Interviewer: A proline in a loop lies at the heart of this site on the archaeal large ribosomal subunit protein eL30, and we have a 93-residue minibinder against it.

The target sequence is: MNINKAIRVAIDTGKVYMGSEETLNALINRKIKLAIVADNCLADKKADLKKFANLNKIHIFEFKGTSMELGAICGRPHVVAMLGIVESGDSDIFELGRRKE

The starting binder is: PTRPMSDAEFDEFKRRHAEYLRERFPPDVLLSDDPSEYTEEQREAFREVRRRVLRDLGFDLDNVTVRRDGDRLIETLRKRDGDGEEVTIGEVD

Computed backbone of the complex, before any changes:
Amino acid sequence: MNINKAIRVAIDTGKVYMGSEETLNALINRKIKLAIVADNCLADKKADLKKFANLNKIHIFEFKGTSMELGAICGRPHVVAMLGIVESGDSDIFELGRRKE
Amino acid sequence: PTRPMSDAEFDEFKRRHAEYLRERFPPDVLLSDDPSEYTEEQREAFREVRRRVLRDLGFDLDNVTVRRDGDRLIETLRKRDGDGEEVTIGEVD
């Protein structure tokens, strides 16, 4: 899977929250099916993400790259530390949350 | 017809974008991803960095196409030396 392409297609054709504040708010309100977090996300925000994702049984995918790179993937001029995926659209993005027992 | 950036184009975009951001901003600004915390001057500087990256990749910034897709605005650009193919860059504000 090309993770960068999957994220871009999900943004273009699906429904995605971008940024830590929007993502955490959407997660608390049970709107998110998958969370994505950049490698350099601030520790207190990542801790909140883990807490609410565990409570809501939402998978967290740890993106191997910085918030600068994730921002570029999102087509934003600024950095993006978190994404909250609601709808995959034409992407296969939800395969990032798939886990074999 | 519209296409996304190729893998090679996007890898170079990411590399230059990160390089130019580090040159332009102190690290603490680059850790915040809440747009409400930026000044308008910082927002314009972010946009300028992005434009500079796209220009250095050979995109024609004088003939930008912006289309509406629901509540979103989608930016497409053409390569200066391309055959007229539009490349989807991303959502704009």

How do they meet?

Designer: That proline, target Pro77, is surrounded by binder His17, Phe46, Arg47 and Arg50. Nearby, the binder's first helix lies against the target helix carrying Met68. All structures and binding effects here are computed, and only experiments could confirm them.

Interviewer: Binder Asp33 nestles against target Gly19, Ser20 and Val79 through Ala81, hydrogen-bonding to Ser20 and Ala81 and forming a salt bridge with Lys45. What does Asp33 to Asn do?

Designer: Predicted affinity decreases sharply, and the variant has no reliable placement. Backbone NH groups at target Ser20 and Ala81 probably prefer a carboxylate, whose oxygens both accept hydrogen bonds, to an amide.

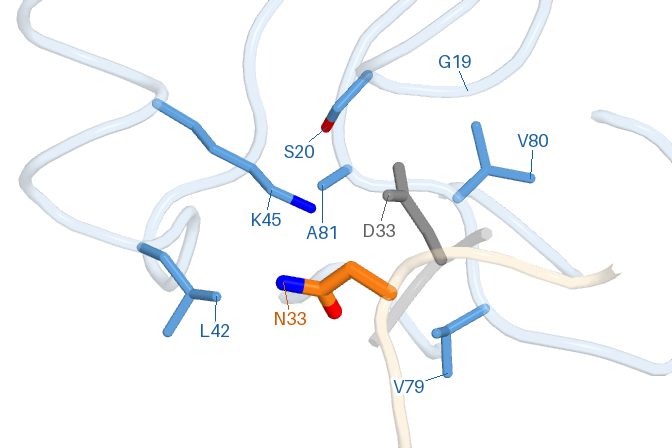
Asp33 to Asn on the earlier pose, with the old side chain gray, the new one orange and target residues, including Ser20, Lys45 and Ala81, blue. Only one of the repeated predictions is pictured each time, with dashes for its possible hydrogen bonds; the text follows the consensus of the predictions, so the two can differ.

Interviewer: Binder Phe46, in the third helix, rests against target Pro77 and His78. How does Phe46 to Tyr fare?

Designer: It is predicted to be very damaging. The binding arrangement becomes uncertain; perhaps the added hydroxyl is costly to bury against this loop.

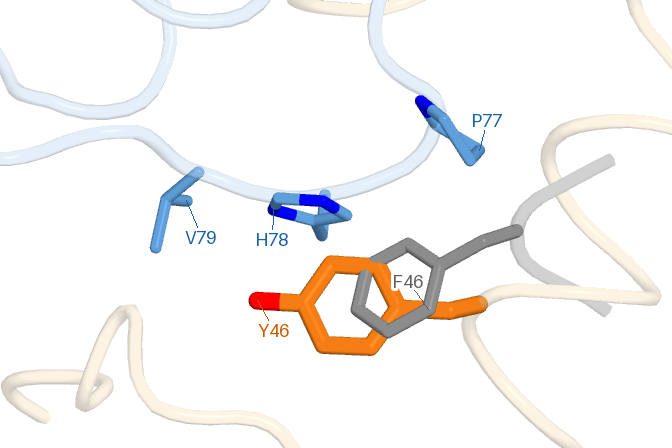
Phe46 to Tyr beside target Pro77, His78 and Val79.

Interviewer: Take binder His17 to Tyr, Ser32 to Ile and Gly90 to Arg. The histidine hydrogen-bonds to target Pro77's backbone, while the serine grazes Val79 and the glycine grazes Arg8 and Gly75.

Designer: Predicted affinity decreases, with no dependable complex to inspect. Tyrosine may be too long to replace the histidine's bond, but any of these mutations could contribute.

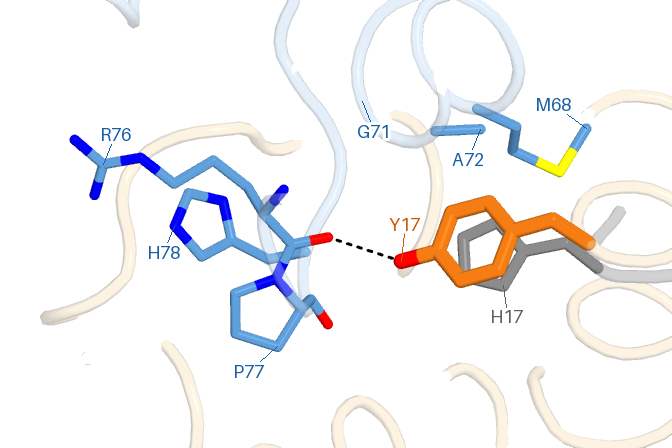
His17 to Tyr near target Met68, Ala72 and Pro77.

Interviewer: What about binder His17 to Gln, Leu21 to Asn and Ile89 to Leu? Beside the histidine's bond, Leu21 touches target Met68, and Ile89's backbone bonds to target Arg8.

Designer: The decrease in predicted affinity is large. The new contacts are unclear, though putting a polar amide against methionine is one plausible cost.

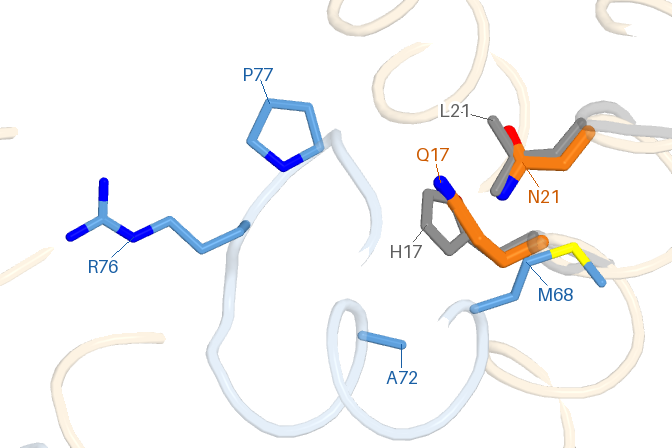
His17 to Gln and Leu21 to Asn on the earlier pose, with target Met68 and Pro77.

Interviewer: Binder Leu31, in the second helix, meets target Leu42. And Leu31 to Ile?

Designer: That is predicted to be severely damaging, leaving no convincing docked structure. Both residues are hydrophobic, so shape probably matters: isoleucine branches closer to the backbone and suits helices less well.

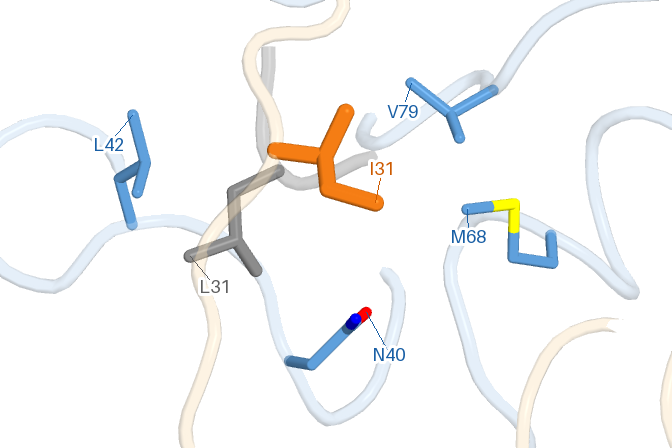
Leu31 to Ile near target Leu42, Met68 and Val79.

Interviewer: Consider binder Arg47 to Glu, Arg72 to Tyr and Asp93 to Asn. The originals respectively touch target Pro77, bond to the backbone of Ile11 and Asp12, and pair with Arg76.

Designer: Predicted affinity decreases steeply, and the binder cannot be placed with confidence. Losing the salt bridge or the backbone bonds could be responsible, but their effects are inseparable here.

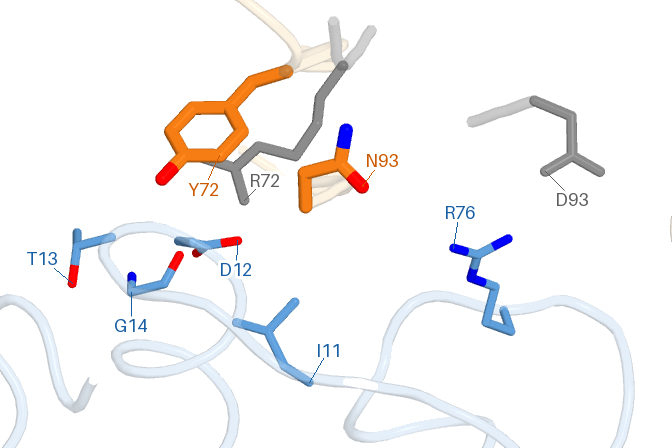
Arg72 to Tyr and Asp93 to Asn on the earlier pose, with target Ile11, Asp12 and Arg76.

Interviewer: Now binder Phe10 to Leu, Lys14 to Ala and Glu91 to Ile. In the first helix, Phe10 contacts target Ala72 and Ile73, and Lys14 pairs with target Glu69. On the fourth strand, Glu91 skims target Met18, Gly75 and Arg76.

Designer: Predicted affinity increases greatly, and this variant replaces the start as the incumbent, the design that further mutations build on. Leu10 touches target Asn4, Lys5, Arg8 and Ile73, Ala14 meets target Glu69 and Ile73, and Ile91 makes only glancing contact. Binder Met5, Asp7 and Asp11 also engage the target's N-terminal region, although Asp33 loses its salt bridge. Smaller side chains may let the helix settle closer, but no single mutation can take the credit.

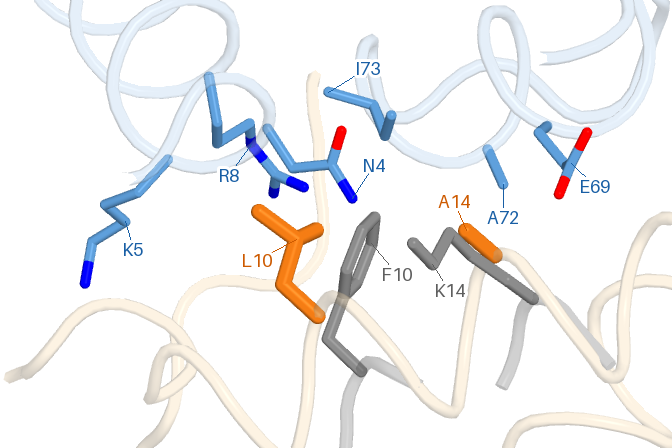
Phe10 to Leu and Lys14 to Ala with target Asn4, Lys5, Arg8, Glu69 and Ile73.

Interviewer: From there, what of binder Leu10 to Ala, Phe46 to Trp and Ile91 to Lys? Leu10 and Ile91 sit as you describe, and Phe46 still touches target Pro77 and His78.

Designer: Together they are predicted to be highly damaging. With no trustworthy structure, I can only suggest that alanine leaves a gap, tryptophan crowds the loop, or lysine repels target Arg76.

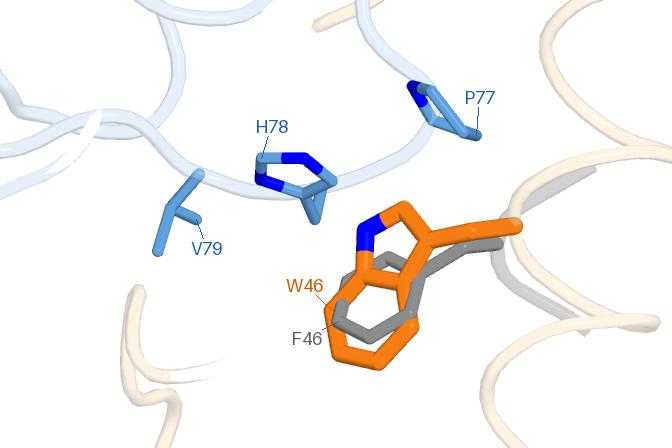
Phe46 to Trp beside target Pro77, His78 and Val79.

Interviewer: Another variant combines binder Leu10 to Asn, Asp34 to Asn and Asp93 to Glu. The leucine lies against the target's first helix, Asp34 brushes target Glu21, and Asp93 pairs with target Arg76.

Designer: Predicted affinity decreases substantially, and the interface is unresolved. Asparagine may be a poor substitute for leucine's nonpolar surface, though that change is not isolated.

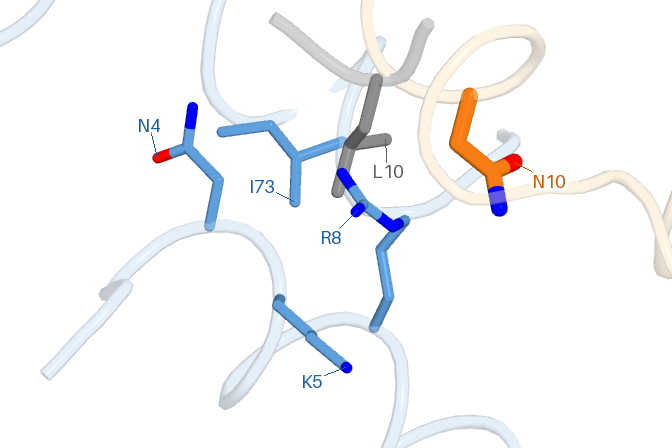
Leu10 to Asn near target Asn4, Lys5, Arg8 and Ile73.

Interviewer: Binder Gly90, on the fourth strand, scarcely reaches target Arg8 and Gly75. What happens with Gly90 to Asn?

Designer: It is predicted to be strongly advantageous and joins the incumbent. Asn90 hydrogen-bonds to target Asp12 and, through its backbone, to Arg8. Binder Arg50 gains a bond to target Gly75's backbone, and binder Arg72 shifts from target Ile11 to Val16 and Met18. Binder Ile89's backbone bond and Asp93's salt bridge disappear. The new amide plausibly anchors the strand where glycine has no side chain to offer.

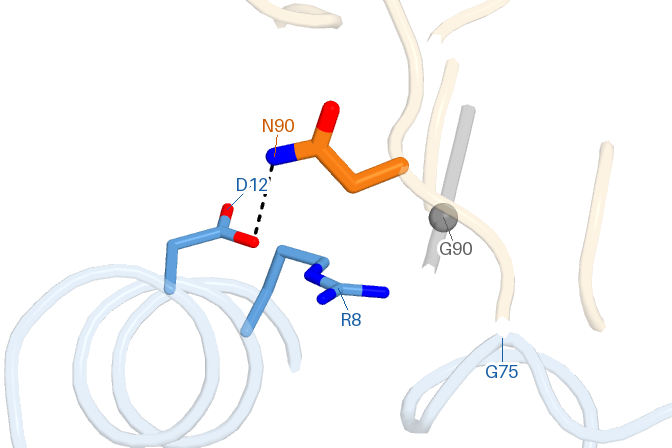
Gly90 to Asn with target Arg8, Asp12 and Gly75.

Interviewer: Binder Phe13, in the first helix, covers target Ala72. How about Phe13 to Arg?

Designer: Predicted affinity decreases markedly, and no clear binding mode emerges. A small nonpolar patch probably offers nothing to compensate for burying arginine's charge.

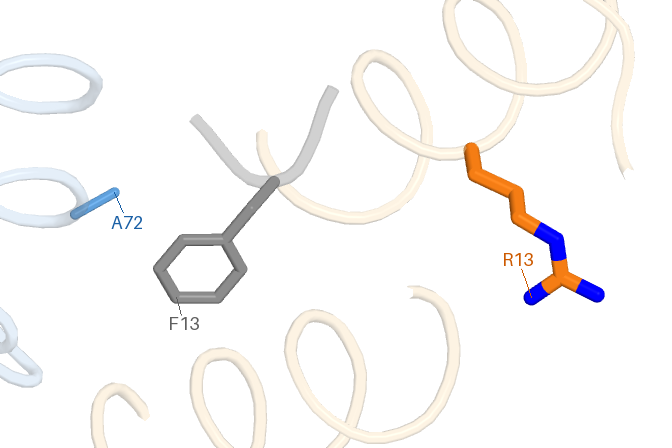
Phe13 to Arg on the earlier pose, beside target Ala72.

Interviewer: Binder Ser32, in a loop, only brushes target Val79. And Ser32 to Phe?

Designer: The mutation is predicted to be damaging. The ring does reach target Leu42, so the contacts alone don't explain the loss.

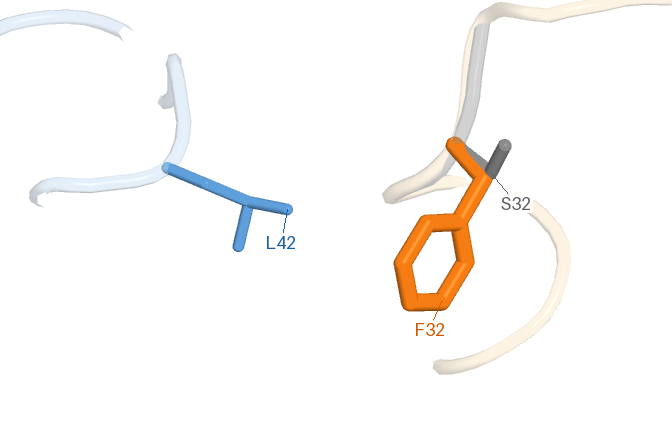
Ser32 to Phe beside target Leu42.

Interviewer: Binder Asp7, early in the first helix, touches target Asn2 and forms a salt bridge with Lys5. What does Asp7 to Arg give?

Designer: A large decrease in predicted affinity, with the binder's position in doubt. Reversing the charge likely turns attraction to that lysine into repulsion.

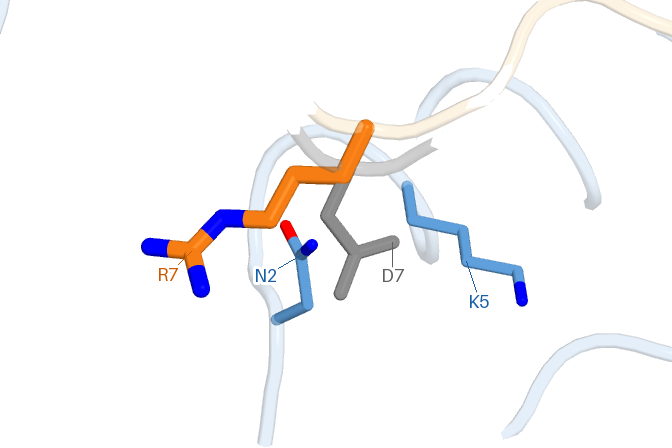
Asp7 to Arg near target Asn2 and Lys5.

Interviewer: Take binder Asp11 to Asn, Leu30 to Val and Phe46 to Tyr. The aspartate bonds to target Asn2 and Asn4, the leucine touches Val79, and the phenylalanine meets Pro77 and His78.

Designer: This set is predicted to be very damaging. Tyr46 keeps the ring's contacts, but Asn11 retains only target Asn4, and Val30 has no stable partner. Despite some gains elsewhere, binder Met5 loses its bond to target Lys5, and Ala14 leaves target Glu69. A loosened first helix may add to the hydroxyl's suspected cost.

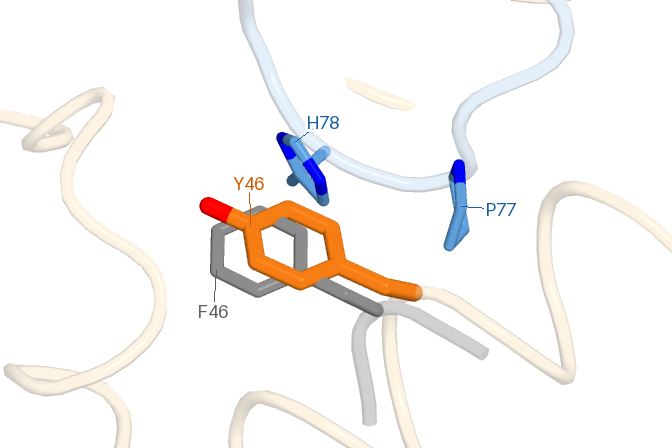
Phe46 to Tyr with target Pro77 and His78.

Interviewer: What about binder Arg22 to Ser, Asp33 to Asn and Tyr38 to Thr? The arginine touches target Met68 and pairs with Glu69, the aspartate bonds to Ser20 and Ala81, and the tyrosine leans on His78.

Designer: Predicted affinity decreases heavily, and the modelled complex is unreliable. Asp33 to Asn may be enough, given its effect alone on the starting design, though shortening the others could also hurt.

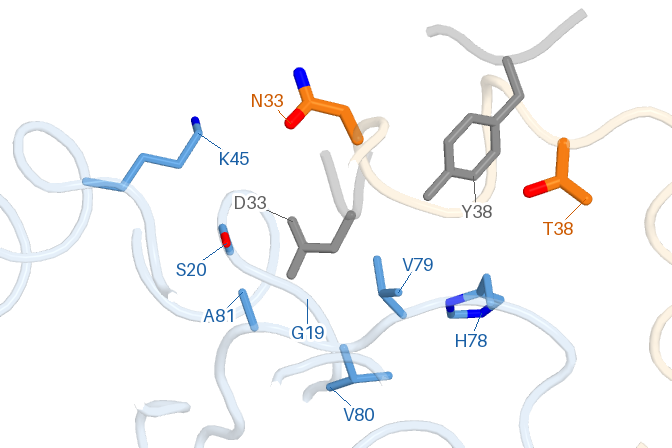
Asp33 to Asn and Tyr38 to Thr near target Ser20, His78 and Ala81.

Interviewer: Now binder Leu10 to Phe, His17 to Gln and Ile91 to Asp. The leucine contacts target Asn4, Lys5 and Arg8, the histidine meets Ala72 and Pro77, and the isoleucine touches Gly75.

Designer: The combination is predicted to be strongly damaging, and the binder shifts. Phe10 meets target Arg8 and Ile73, Gln17 bonds to the backbone of target Arg76 instead of Pro77, and Asp91 hardly reaches target Gly75. Binder Met5, Asp7 and Asp11 lose contacts, consistent with a bulky residue 10 displacing the helix, though the other mutations may contribute.

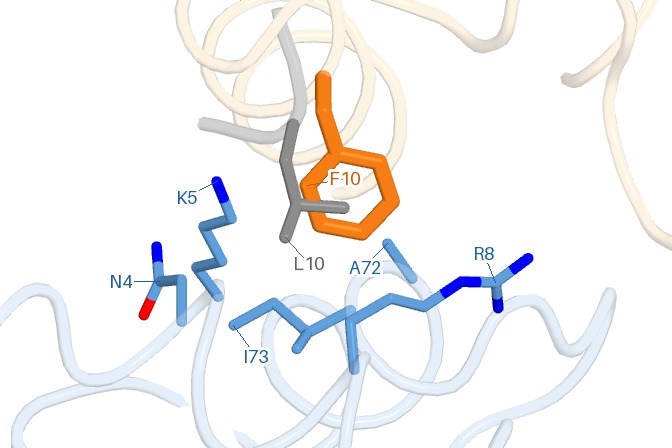
Leu10 to Phe among target Asn4, Lys5, Arg8 and Ile73.

Interviewer: Consider binder Asp7 to Arg, Arg22 to Tyr and Asp33 to Leu. The originals pair with target Lys5, pair with Glu69, and bond to Ser20 and Ala81, respectively.

Designer: Predicted affinity decreases greatly, without a credible bound arrangement. The charge reversal is already unfavorable alone, and leucine's side chain presumably leaves the target's backbone donors unsatisfied.

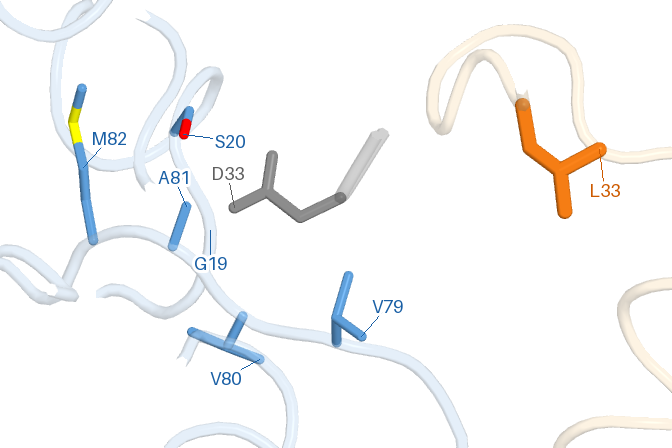
Asp33 to Leu on the earlier pose, near target Ser20, Val79 and Ala81.

Interviewer: And binder Leu10 to Val, Ala18 to Gln and Tyr38 to Ser? The leucine spans target Asn4, Lys5 and Arg8, the alanine sits against Met68 and Glu69, and the tyrosine touches His78.

Designer: They are predicted to be severely damaging together. Val10 no longer reaches target Arg8, Gln18 keeps only target Glu69, and Ser38 makes no lasting contact. Some packing appears elsewhere, but binder His17 loses its hydrogen bond and Arg22 its hold on target Met68 and Glu69. The shorter residues probably leave gaps, while glutamine may disturb its neighbors.

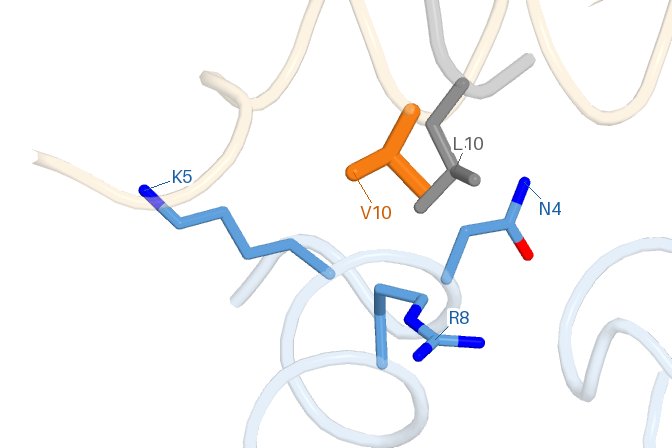
Leu10 to Val beside target Asn4, Lys5 and Arg8.

Interviewer: Binder Val92, in the tail, bonds backbone to backbone with target Gly75 and lies against Arg76. How does Val92 to Leu fare?

Designer: Predicted affinity decreases. Leu92 has no persistent contact, binder Arg50 loses target Gly75, and binder Arg72 trades target Val16 and Met18 for Asp12. New contacts with target Met68 apparently don't compensate. The longer side chain may unseat the tail.

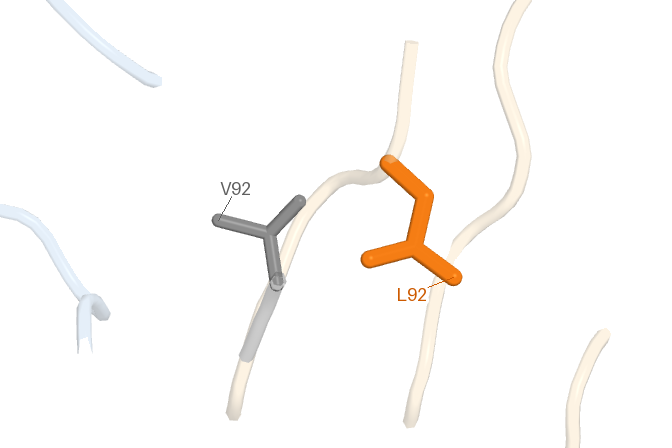
Val92 to Leu, with the old binder laid onto the new pose and no target residue close enough to draw.

Interviewer: Which design is best overall?

Designer: The incumbent carrying Phe10 to Leu, Lys14 to Ala, Gly90 to Asn and Glu91 to Ile. Its predicted affinity is far above the start's, and its interface is modelled with confidence.

Its sequence is: PTRPMSDAELDEFARRHAEYLRERFPPDVLLSDDPSEYTEEQREAFREVRRRVLRDLGFDLDNVTVRRDGDRLIETLRKRDGDGEEVTINIVD

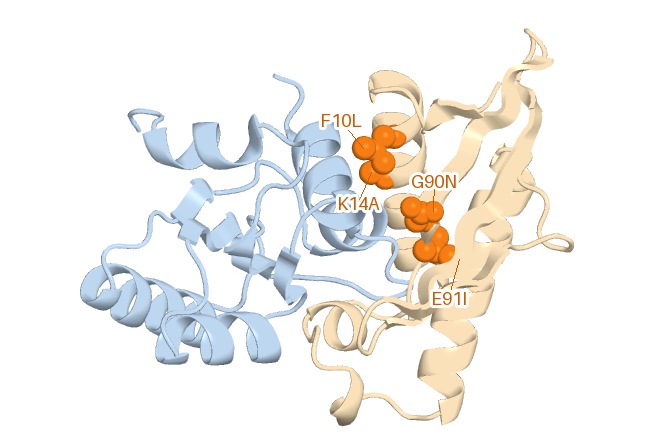
The final complex, with the target pale blue, the binder pale orange and side chains that differ from the start as orange spheres.

Interviewer: So what does this target want from a binder?

Designer: The predictions favor closely fitted nonpolar side chains: binder Phe46 on target Pro77 and His78, Phe13 over target Ala72, Leu31 against target Leu42, and Val92 beside target Arg76. They also favor specific polar partners: a carboxylate at binder position 33 for the backbone of target Ser20 and Ala81, an acid at 7 facing target Lys5, and asparagine at 90 reaching target Asp12.

Leucine at binder position 10 with alanine at 14 appears to extend the interface to the target's N-terminal region, while His17 and Tyr38 hold the proline's loop, though that evidence comes only from combined mutations. The predictions disfavor arginine at 7 or 13, a bulky ring at 32, and even conservative-looking swaps where the fit is close: isoleucine at 31, asparagine at 33, tyrosine at 46 and leucine at 92.